Student: What surface does this antibody Fv cover?

Tutor: It covers a charged helix, the loop after it and a neighbouring strand region on a polymerase nucleotidyl transferase domain-containing protein from the TACK group. Every structure and binding outcome here is computed, not measured.

Student: The target sequence is: MSSQEIETIAKKLVDKFRLYGIVLFGSRARGDYKPWSDYDLLIVGDFQEPYLKRLDKVFEALKDTSLPVEPHPYTLGEALEMLKKGNPLIVAALSEGIELYITPEFELLKNTYMDLVKRGLKRTKISVIVPSEEQQ

The starting Fv is: VH: EVQLVQSGAEVKKPGSSVKVSCKASGYTFSKYDISWVRQAPGQGLEWMGEILPFLDLTYYAQKFQGRVTITADESTSTAYMELSSLRSEDTAVYYCARHGYGDPGTILYWGQGTLVTVSS VL: NFMLTQPHSVSESPGKTVTISCTRSSGSIFLQSAQWYQQRPGSAPTTVIYRDDERLSGVPDRFSGSIDSSSNSASLTISGLKTEDEADYYCQSAESSKRIVVFGGGTKLTVL

Co-folded model of the target and the binder:
Amino acid sequence: MSSQEIETIAKKLVDKFRLYGIVLFGSRARGDYKPWSDYDLLIVGDFQEPYLKRLDKVFEALKDTSLPVEPHPYTLGEALEMLKKGNPLIVAALSEGIELYITPEFELLKNTYMDLVKRGLKRTKISVIVPSEEQQ
Amino acid sequence: EVQLVQSGAEVKKPGSSVKVSCKASGYTFSKYDISWVRQAPGQGLEWMGEILPFLDLTYYAQKFQGRVTITADESTSTAYMELSSLRSEDTAVYYCARHGYGDPGTILYWGQGTLVTVSS
Amino acid sequence: NFMLTQPHSVSESPGKTVTISCTRSSGSIFLQSAQWYQQRPGSAPTTVIYRDDERLSGVPDRFSGSIDSSSNSASLTISGLKTEDEADYYCQSAESSKRIVVFGGGTKLTVL
């Protein structure tokens, strides 16, 4: 898969939504993917609608793409809360992800991640160990 | 119907400050970035900075860091640009401009411009 | 951080087609988008093209924009050139990671 195809996906999302960041994560970011593996995208933006309606809008924006995209659209506040609770998706994205599009607002999320790592946040193959916090 | 109406021309002395206003109408003010762009006589367009009223955040071009202050008053739908320690090289037309929604890097609508002349 | 390079001037005869280039020095012009502005002497800039190829309302369809990702460049093409198209043209792009905006140096279009 060429980087041009994934950049085209990022462009379509940026053109449709007010976004703070798009991060490719999972096997496609690590390089241990199979040909049929999804492209997991963390999409952080200014979403006003409930999750299912924002998914509909994201799939409509990507309707002409051939890549098997698995979108994960969250607000910045949702992403921050998920991170503080050790959500594996957000931690995977911040620890191993390839940043397709970033803004200074997304840096707030990255700074929170770095602080948690300094306080003992750990990642295993199947879990996230959160310092002094309940796991999600 | 997007309109950006700027304050009138100003003549300033070196070392002083100028504050230009930009009154916006025809849209939800807090949802769109406003940039300030200047143009010296016979020169190109030069971006100075922008404000994102939604998050009350400002961003400045490195050249103007420390001399420019961009603010917004949501109650009057007005953005302001203040440039301090004026020099003759700051003589220019100063524009406010509104960005597009969902694409904050895109400037779409321009104010009429405000001539600021700095002379001794 | 990055620069947008435009030719200083271009000229062409009425009825012909002209293309103005804009090359971005670093970062993807495709992802960050390119805009084009027209400025007549003594006037504020007006938007011609935004998001690479979209015309602002009221812009004639003889104005078009495009992106070439391989050369990291944008182009403004004006077909059916008219004397009223004589103006300065600026490209613009952004860098989202620092939330900055950059203009090209401008291109003077002369219609002979």
């Amino acid at each position: 898969m060429s980087s041009q195809e994934i950049e085209t996906i990022a462009k379509k999302l940026v053109d449709k939504f007010r976004l703070y960041g798009i991060v490719l994560f999972g096997s496609r970011a690590r390089g241990d993917y199979k040909p049929w593996s999804d492209y997991d995208l963390l999409i952080v933006g200014d979403f006003q609608e409930p999750y299912l309606k924002r998914l509909d809008k994201v799939f409509e924006a990507l309707k002409d793409t051939s890549l098997p995209v698995e979108p994960h659209p969250y607000t910045l506040g949702e992403a921050l809360e998920m991170l503080k609770k050790g959500n594996p998706l957000i931690v995977a994205a911040l620890s191993e992800g390839i940043e397709l599009y970033i803004t200074p607002e997304f840096e707030l999320l990255k700074n929170t991640y770095m602080d948690l790592v300094k306080r003992g946040l750990k990642r295993t193959k199947i879990s996230v160990i959160v310092p002094s916090e309940e796991q999600q | 119907e997007v309109q950006l109406v700027q304050s009138g021309a100003e003549v300033k002395k070196p070392g002083s400050s100028v504050k230009v206003s930009c009154k916006a109408s025809g849209y939800t003010f807090s949802k769109y970035d406003i940039s300030w762009v200047r143009q010296a006589p016979g020169q190109g367009l030069e971006w100075m900075g922008e404000i994102l009223p939604f998050l009350d955040l400002t961003y400045y071009a490195q050249k103007f860091q420390g001399r420019v202050t961009i603010t917004a008053d949501e109650s009057t739908s007005t953005a302001y640009m203040e440039l301090s320690s004026l020099r003759s090289e700051d003589t220019a037309v100063y524009y406010c401009a509104r960005h597009g929604y969902g694409d904050p890097g895109t400037i779409l609508y321009w104010g009429q411009g405000t001539l600021v002349t700095v002379s001794s | 951080n990055f620069m947008l390079t435009q030719p200083h001037s271009v000229s062409e005869s009425p009825g012909k087609t002209v293309t103005i280039s804009c090359t971005r020095s670093s970062g993807s012009i495709f992802l960050q988008s390119a805009q084009w502005y027209q400025q007549r002497p003594g006037s504020a800039p007006t938007t011609v093209i935004y998001r690479d190829d979209e015309r602002l309302s009221g812009v004639p369809d003889r104005f078009s924009g495009s992106i070439d990702s391989s050369s990291n460049s944008a182009s403004l093409t004006i077909s059916g050139l008219k004397t009223e198209d004589e103006a300065d043209y600026y490209c613009q792009s952004a860098e989202s990671s620092k939330r900055i905006v950059v203009f090209g140096g401008g291109t003077k279009l002369t219609v002979l």

How are residues labelled?

Tutor: H: and L: mark the binder's heavy and light chains, and target residues have no prefix. Numbering is sequential along each chain. Each round is compared with the parent sequence, the best design so far.

Student: What happens with H:D33W + L:D52R?

Tutor: Predicted affinity is far lower. In the parent sequence, H:Asp33 in CDR-H1 forms a salt bridge with Arg18, and L:Asp52 in CDR-L2 forms one with Lys11. The variant cannot be placed reliably. Removing both acidic partners probably matters, but their effects cannot be separated.

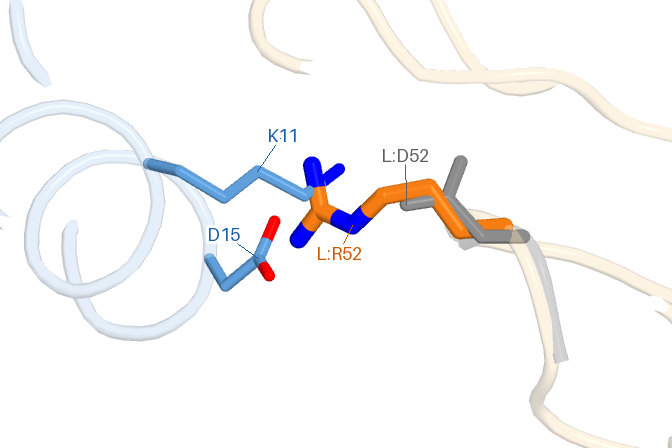
L:D52R is overlaid on the parent pose near Lys11 and Asp15, with the old side chain gray, the new one orange and target residues blue. Dashes in these pictures mark polar contacts in a single prediction; only those that persist from model to model count as bonds in the text.

Student: And L:K98V + L:R99S?

Tutor: Again, predicted affinity is much lower. In CDR-L3, L:Lys98 only grazes Pro104, while L:Arg99 rests against it and pairs with Glu105. The variant has no dependable binding geometry, so the cause is uncertain.

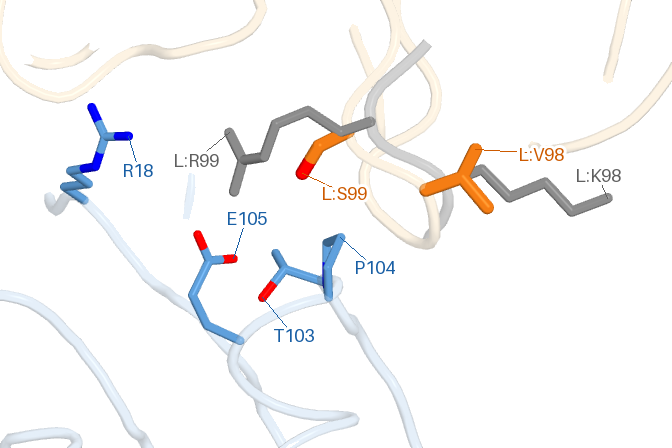
L:K98V + L:R99S is shown with Arg18, Thr103, Pro104 and Glu105.

Student: What about H:G102S?

Tutor: Predicted affinity is higher, and this becomes the parent sequence. The CDR-H3 glycine scarcely reaches Val14, Phe17 and Arg18. Serine hydrogen-bonds to the Asp15 backbone and lies against Lys16 and Phe17, plausibly filling space at the helix end.

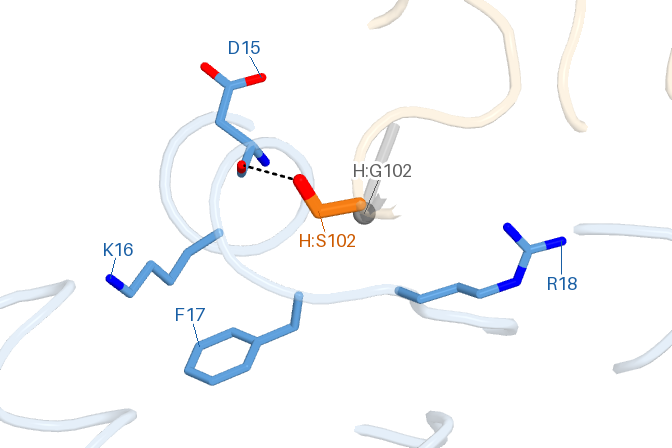
H:G102S appears beside Asp15, Lys16, Phe17 and Arg18.

Student: How does H:F54S + H:D103R fare?

Tutor: It has higher predicted affinity, so both mutations are kept. H:Asp103 in CDR-H3 sits near the similarly charged Asp15. Arginine turns that into a salt bridge and contacts Val14, although it approaches the positive Lys11, whose hydrogen bond with L:Ser33 disappears. Neither residue at H:54 in CDR-H2 makes steady contact in this comparison, so the charge reversal is the likelier cause, though it is not isolated.

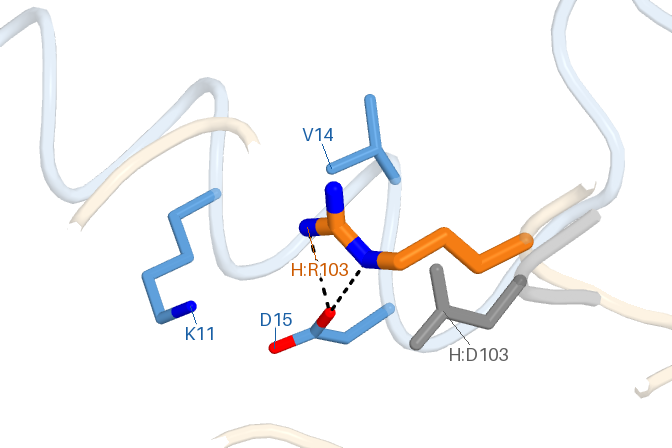
H:D103R is drawn with Lys11, Val14 and Asp15.

Student: What does L:S33D + L:S96K do?

Tutor: It leaves predicted affinity far lower. L:Ser33 in CDR-L1 only brushes Lys11, whereas L:Ser96 in CDR-L3 sits against Tyr101 and hydrogen-bonds to the Ile102 backbone. A long, charged lysine may fit poorly there, but without a trustworthy pose, either mutation could be responsible.

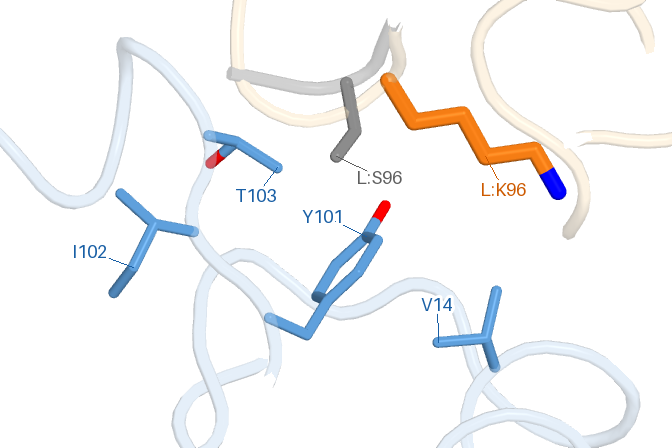
L:S96K is shown near Val14, Tyr101, Ile102 and Thr103.

Student: And H:S102K?

Tutor: Predicted affinity is about the same, so serine stays. Lysine keeps contact with Lys16 but gives up Phe17 and the Asp15 backbone bond, while L:Leu31 loses touch with Lys11. That hydrogen bond therefore seems dispensable.

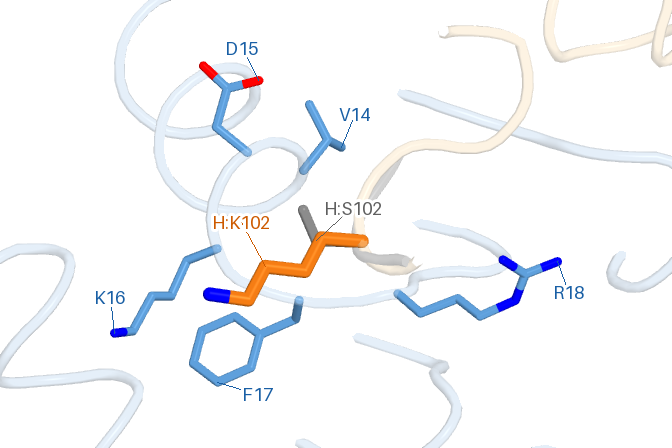
H:S102K appears with the target stretch from Val14 to Arg18.

Student: What comes of H:Y59R + L:S97G?

Tutor: Much lower predicted affinity. At H:59 in CDR-H2, arginine still meets Pro104 but lacks tyrosine's hydrogen bond to Glu105, and forms no salt bridge in its place. Glycine in CDR-L3 retains the backbone-to-backbone bond with Ile102 but loses serine's packing there, and L:Leu31 parts from Tyr101. These losses may add up, perhaps alongside greater loop flexibility.

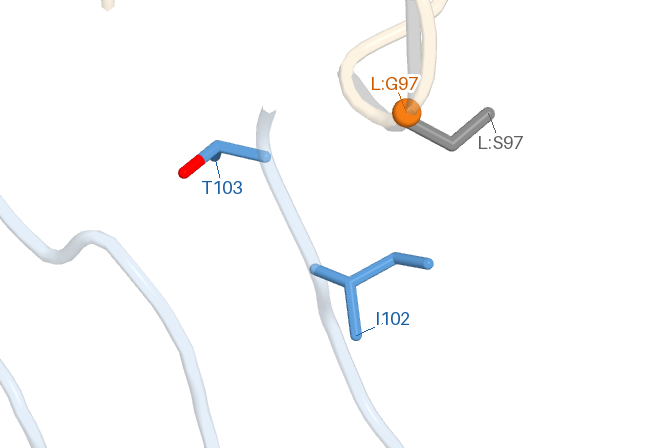
L:S97G is drawn beside Ile102 and Thr103.

Student: What about L:R99S alone?

Tutor: Predicted affinity hardly changes, and the parent sequence stands. Serine keeps the Pro104 contact, and losing the Glu105 salt bridge may be offset by relieving repulsion from Arg18. The earlier drop with L:K98V + L:R99S may thus reflect the valine or the combination, though the parent sequence also differs.

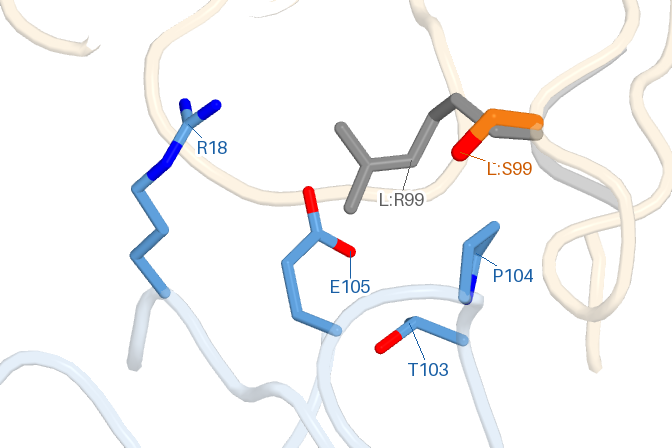
L:R99S is shown with Arg18, Thr103, Pro104 and Glu105.

Student: How does L:S96M compare?

Tutor: Its predicted affinity is similar, and it is not carried forward. Methionine stays against Tyr101 without the hydrogen bond to Ile102. Nonpolar contact with the ring may compensate.

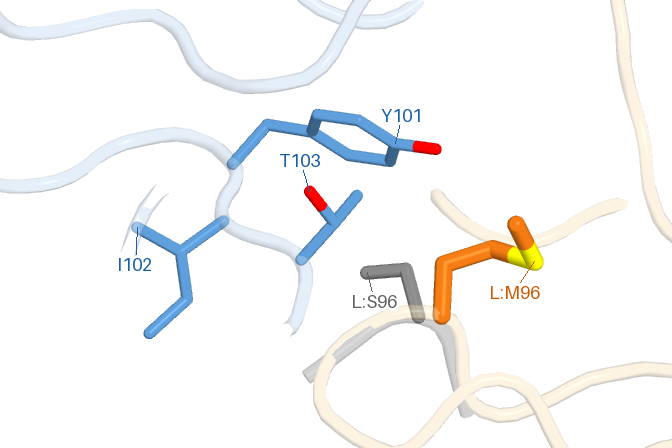
L:S96M appears near Tyr101, Ile102 and Thr103.

Student: And H:L57F + L:F30W?

Tutor: This round gives lower predicted affinity. Phenylalanine at H:57 in CDR-H2 contacts Glu105 as leucine does. Tryptophan in CDR-L1 preserves the packing against Glu7 and Lys11 and the backbone hydrogen bond to Lys11, but loses Thr8. The larger ring may suit the helix less well, although neither mutation is tested alone.

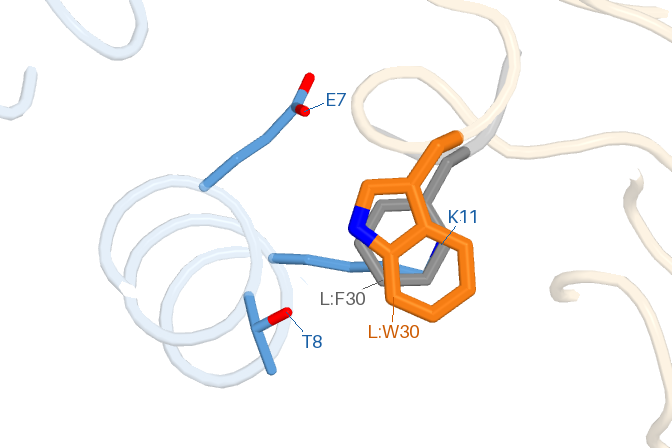
L:F30W is drawn with Glu7, Thr8 and Lys11.

Student: What happens with H:L52H?

Tutor: Predicted affinity is essentially unchanged, so leucine remains. Histidine in CDR-H2 lies against Arg18, which leucine only skims, but the backbone hydrogen bond from H:Tyr101 to Arg18 is lost. The two effects may cancel.

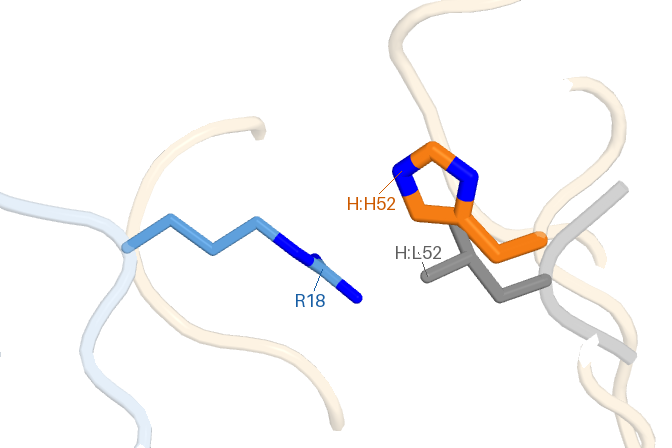
H:L52H is shown beside Arg18.

Student: What about H:K31W + H:Y59K?

Tutor: Predicted affinity is lower. Either residue at H:31 in CDR-H1 hardly reaches Arg18. Lysine at H:59 holds neither of tyrosine's contacts with Pro104 and Glu105, and H:Tyr101 stops leaning on Arg18. Both rounds that put a positive residue at H:59 fare worse, suggesting a preference for tyrosine, though each includes another mutation.

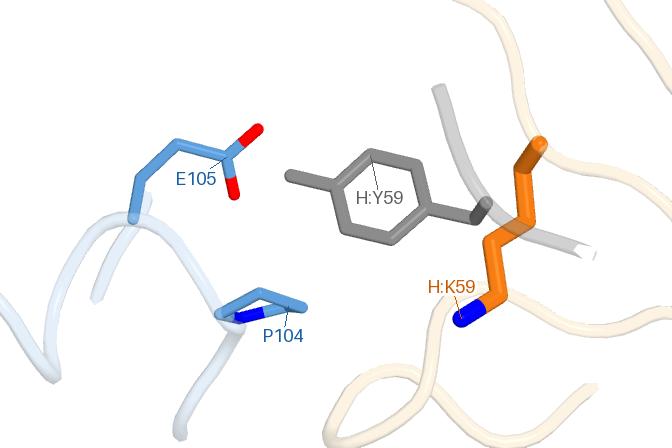
H:Y59K appears with Pro104 and Glu105.

Student: How does H:Y101F + H:S102P fare?

Tutor: Predicted affinity is higher, and both join the parent sequence. H:Tyr101 contacts Arg18 through packing and a backbone hydrogen bond, and also bonds to Asp46, while phenylalanine has no lasting target contact. Proline gives up serine's hydrogen bond but nestles against Asp15, Lys16, Phe17 and Arg18. Its broader contact and rigid ring may outweigh the losses, but the gain belongs to the pair.

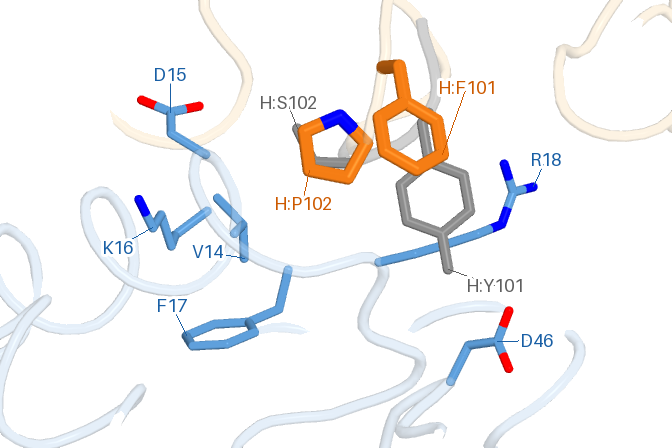
H:Y101F + H:S102P is drawn with Val14 through Arg18, and Asp46.

Student: And H:L52Y?

Tutor: Predicted affinity stays about level, so the mutation is not kept. Leucine now rests on Arg18. Tyrosine does too, adding a hydrogen bond to Asp46, while H:Leu57 gains contact with Glu105. The contacts do not explain why no benefit follows.

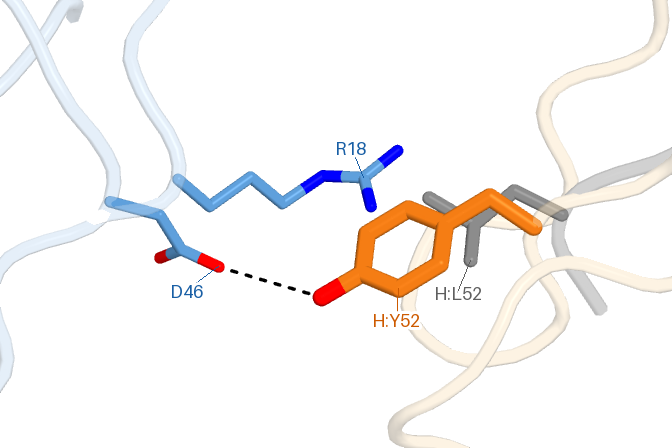
H:L52Y is shown near Arg18 and Asp46.

Student: What does H:P102I + L:S96W do?

Tutor: It makes predicted affinity far lower. Isoleucine keeps proline's contacts except Arg18. Tryptophan meets Thr103, abandoning serine's contacts with Tyr101 and Ile102. Elsewhere, H:Leu52 and H:Pro104 leave Arg18, and H:Tyr59 loses its Glu105 bond, although H:Phe101 engages Arg18 and H:Arg103 gains packing against Asp15. Such scattered changes suggest that added bulk shifts the interface.

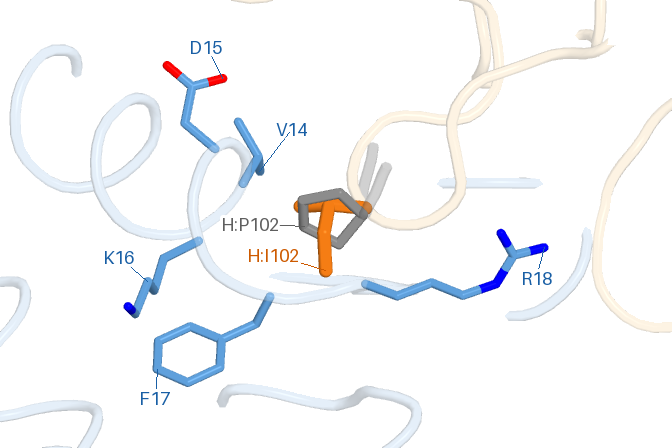
H:P102I appears with Val14, Asp15, Lys16, Phe17 and Arg18.

Student: Which design is best overall?

Tutor: The one carrying H:F54S + H:Y101F + H:G102P + H:D103R relative to the start. Its predicted affinity is far higher than the starting design's, and its interface is modelled confidently.

Its sequence is: VH: EVQLVQSGAEVKKPGSSVKVSCKASGYTFSKYDISWVRQAPGQGLEWMGEILPSLDLTYYAQKFQGRVTITADESTSTAYMELSSLRSEDTAVYYCARHGFPRPGTILYWGQGTLVTVSS VL: NFMLTQPHSVSESPGKTVTISCTRSSGSIFLQSAQWYQQRPGSAPTTVIYRDDERLSGVPDRFSGSIDSSSNSASLTISGLKTEDEADYYCQSAESSKRIVVFGGGTKLTVL

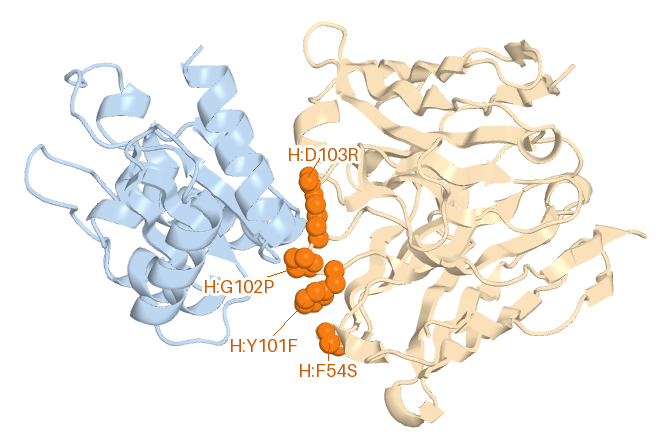
The final complex shows the target in pale blue and the binder in pale orange, with side chains that differ from the start as orange spheres.

Student: So what does this target want from a binder?

Tutor: Along the helix and its loop, the predictions favor matched charges: H:Asp33 facing Arg18, L:Asp52 facing Lys11 and H:Arg103 facing Asp15. Nonpolar L:Phe30 and L:Leu31 cover the helix face, and compact H:Pro102, introduced with H:Phe101, fits its end. Around the strand, they favor H:Tyr59 for packing and hydrogen bonding, with small serines at L:96 and L:97 beside Ile102.

There is latitude for histidine or tyrosine at H:52, methionine at L:96 and serine at L:99. The warnings all come from paired mutations, so they are tentative: avoid removing the acidic partners of Lys11 and Arg18, putting positive residues at H:59 or L:96, trimming L:97 to glycine, changing L:98 and L:99 together, or placing tryptophan at L:30 or L:96.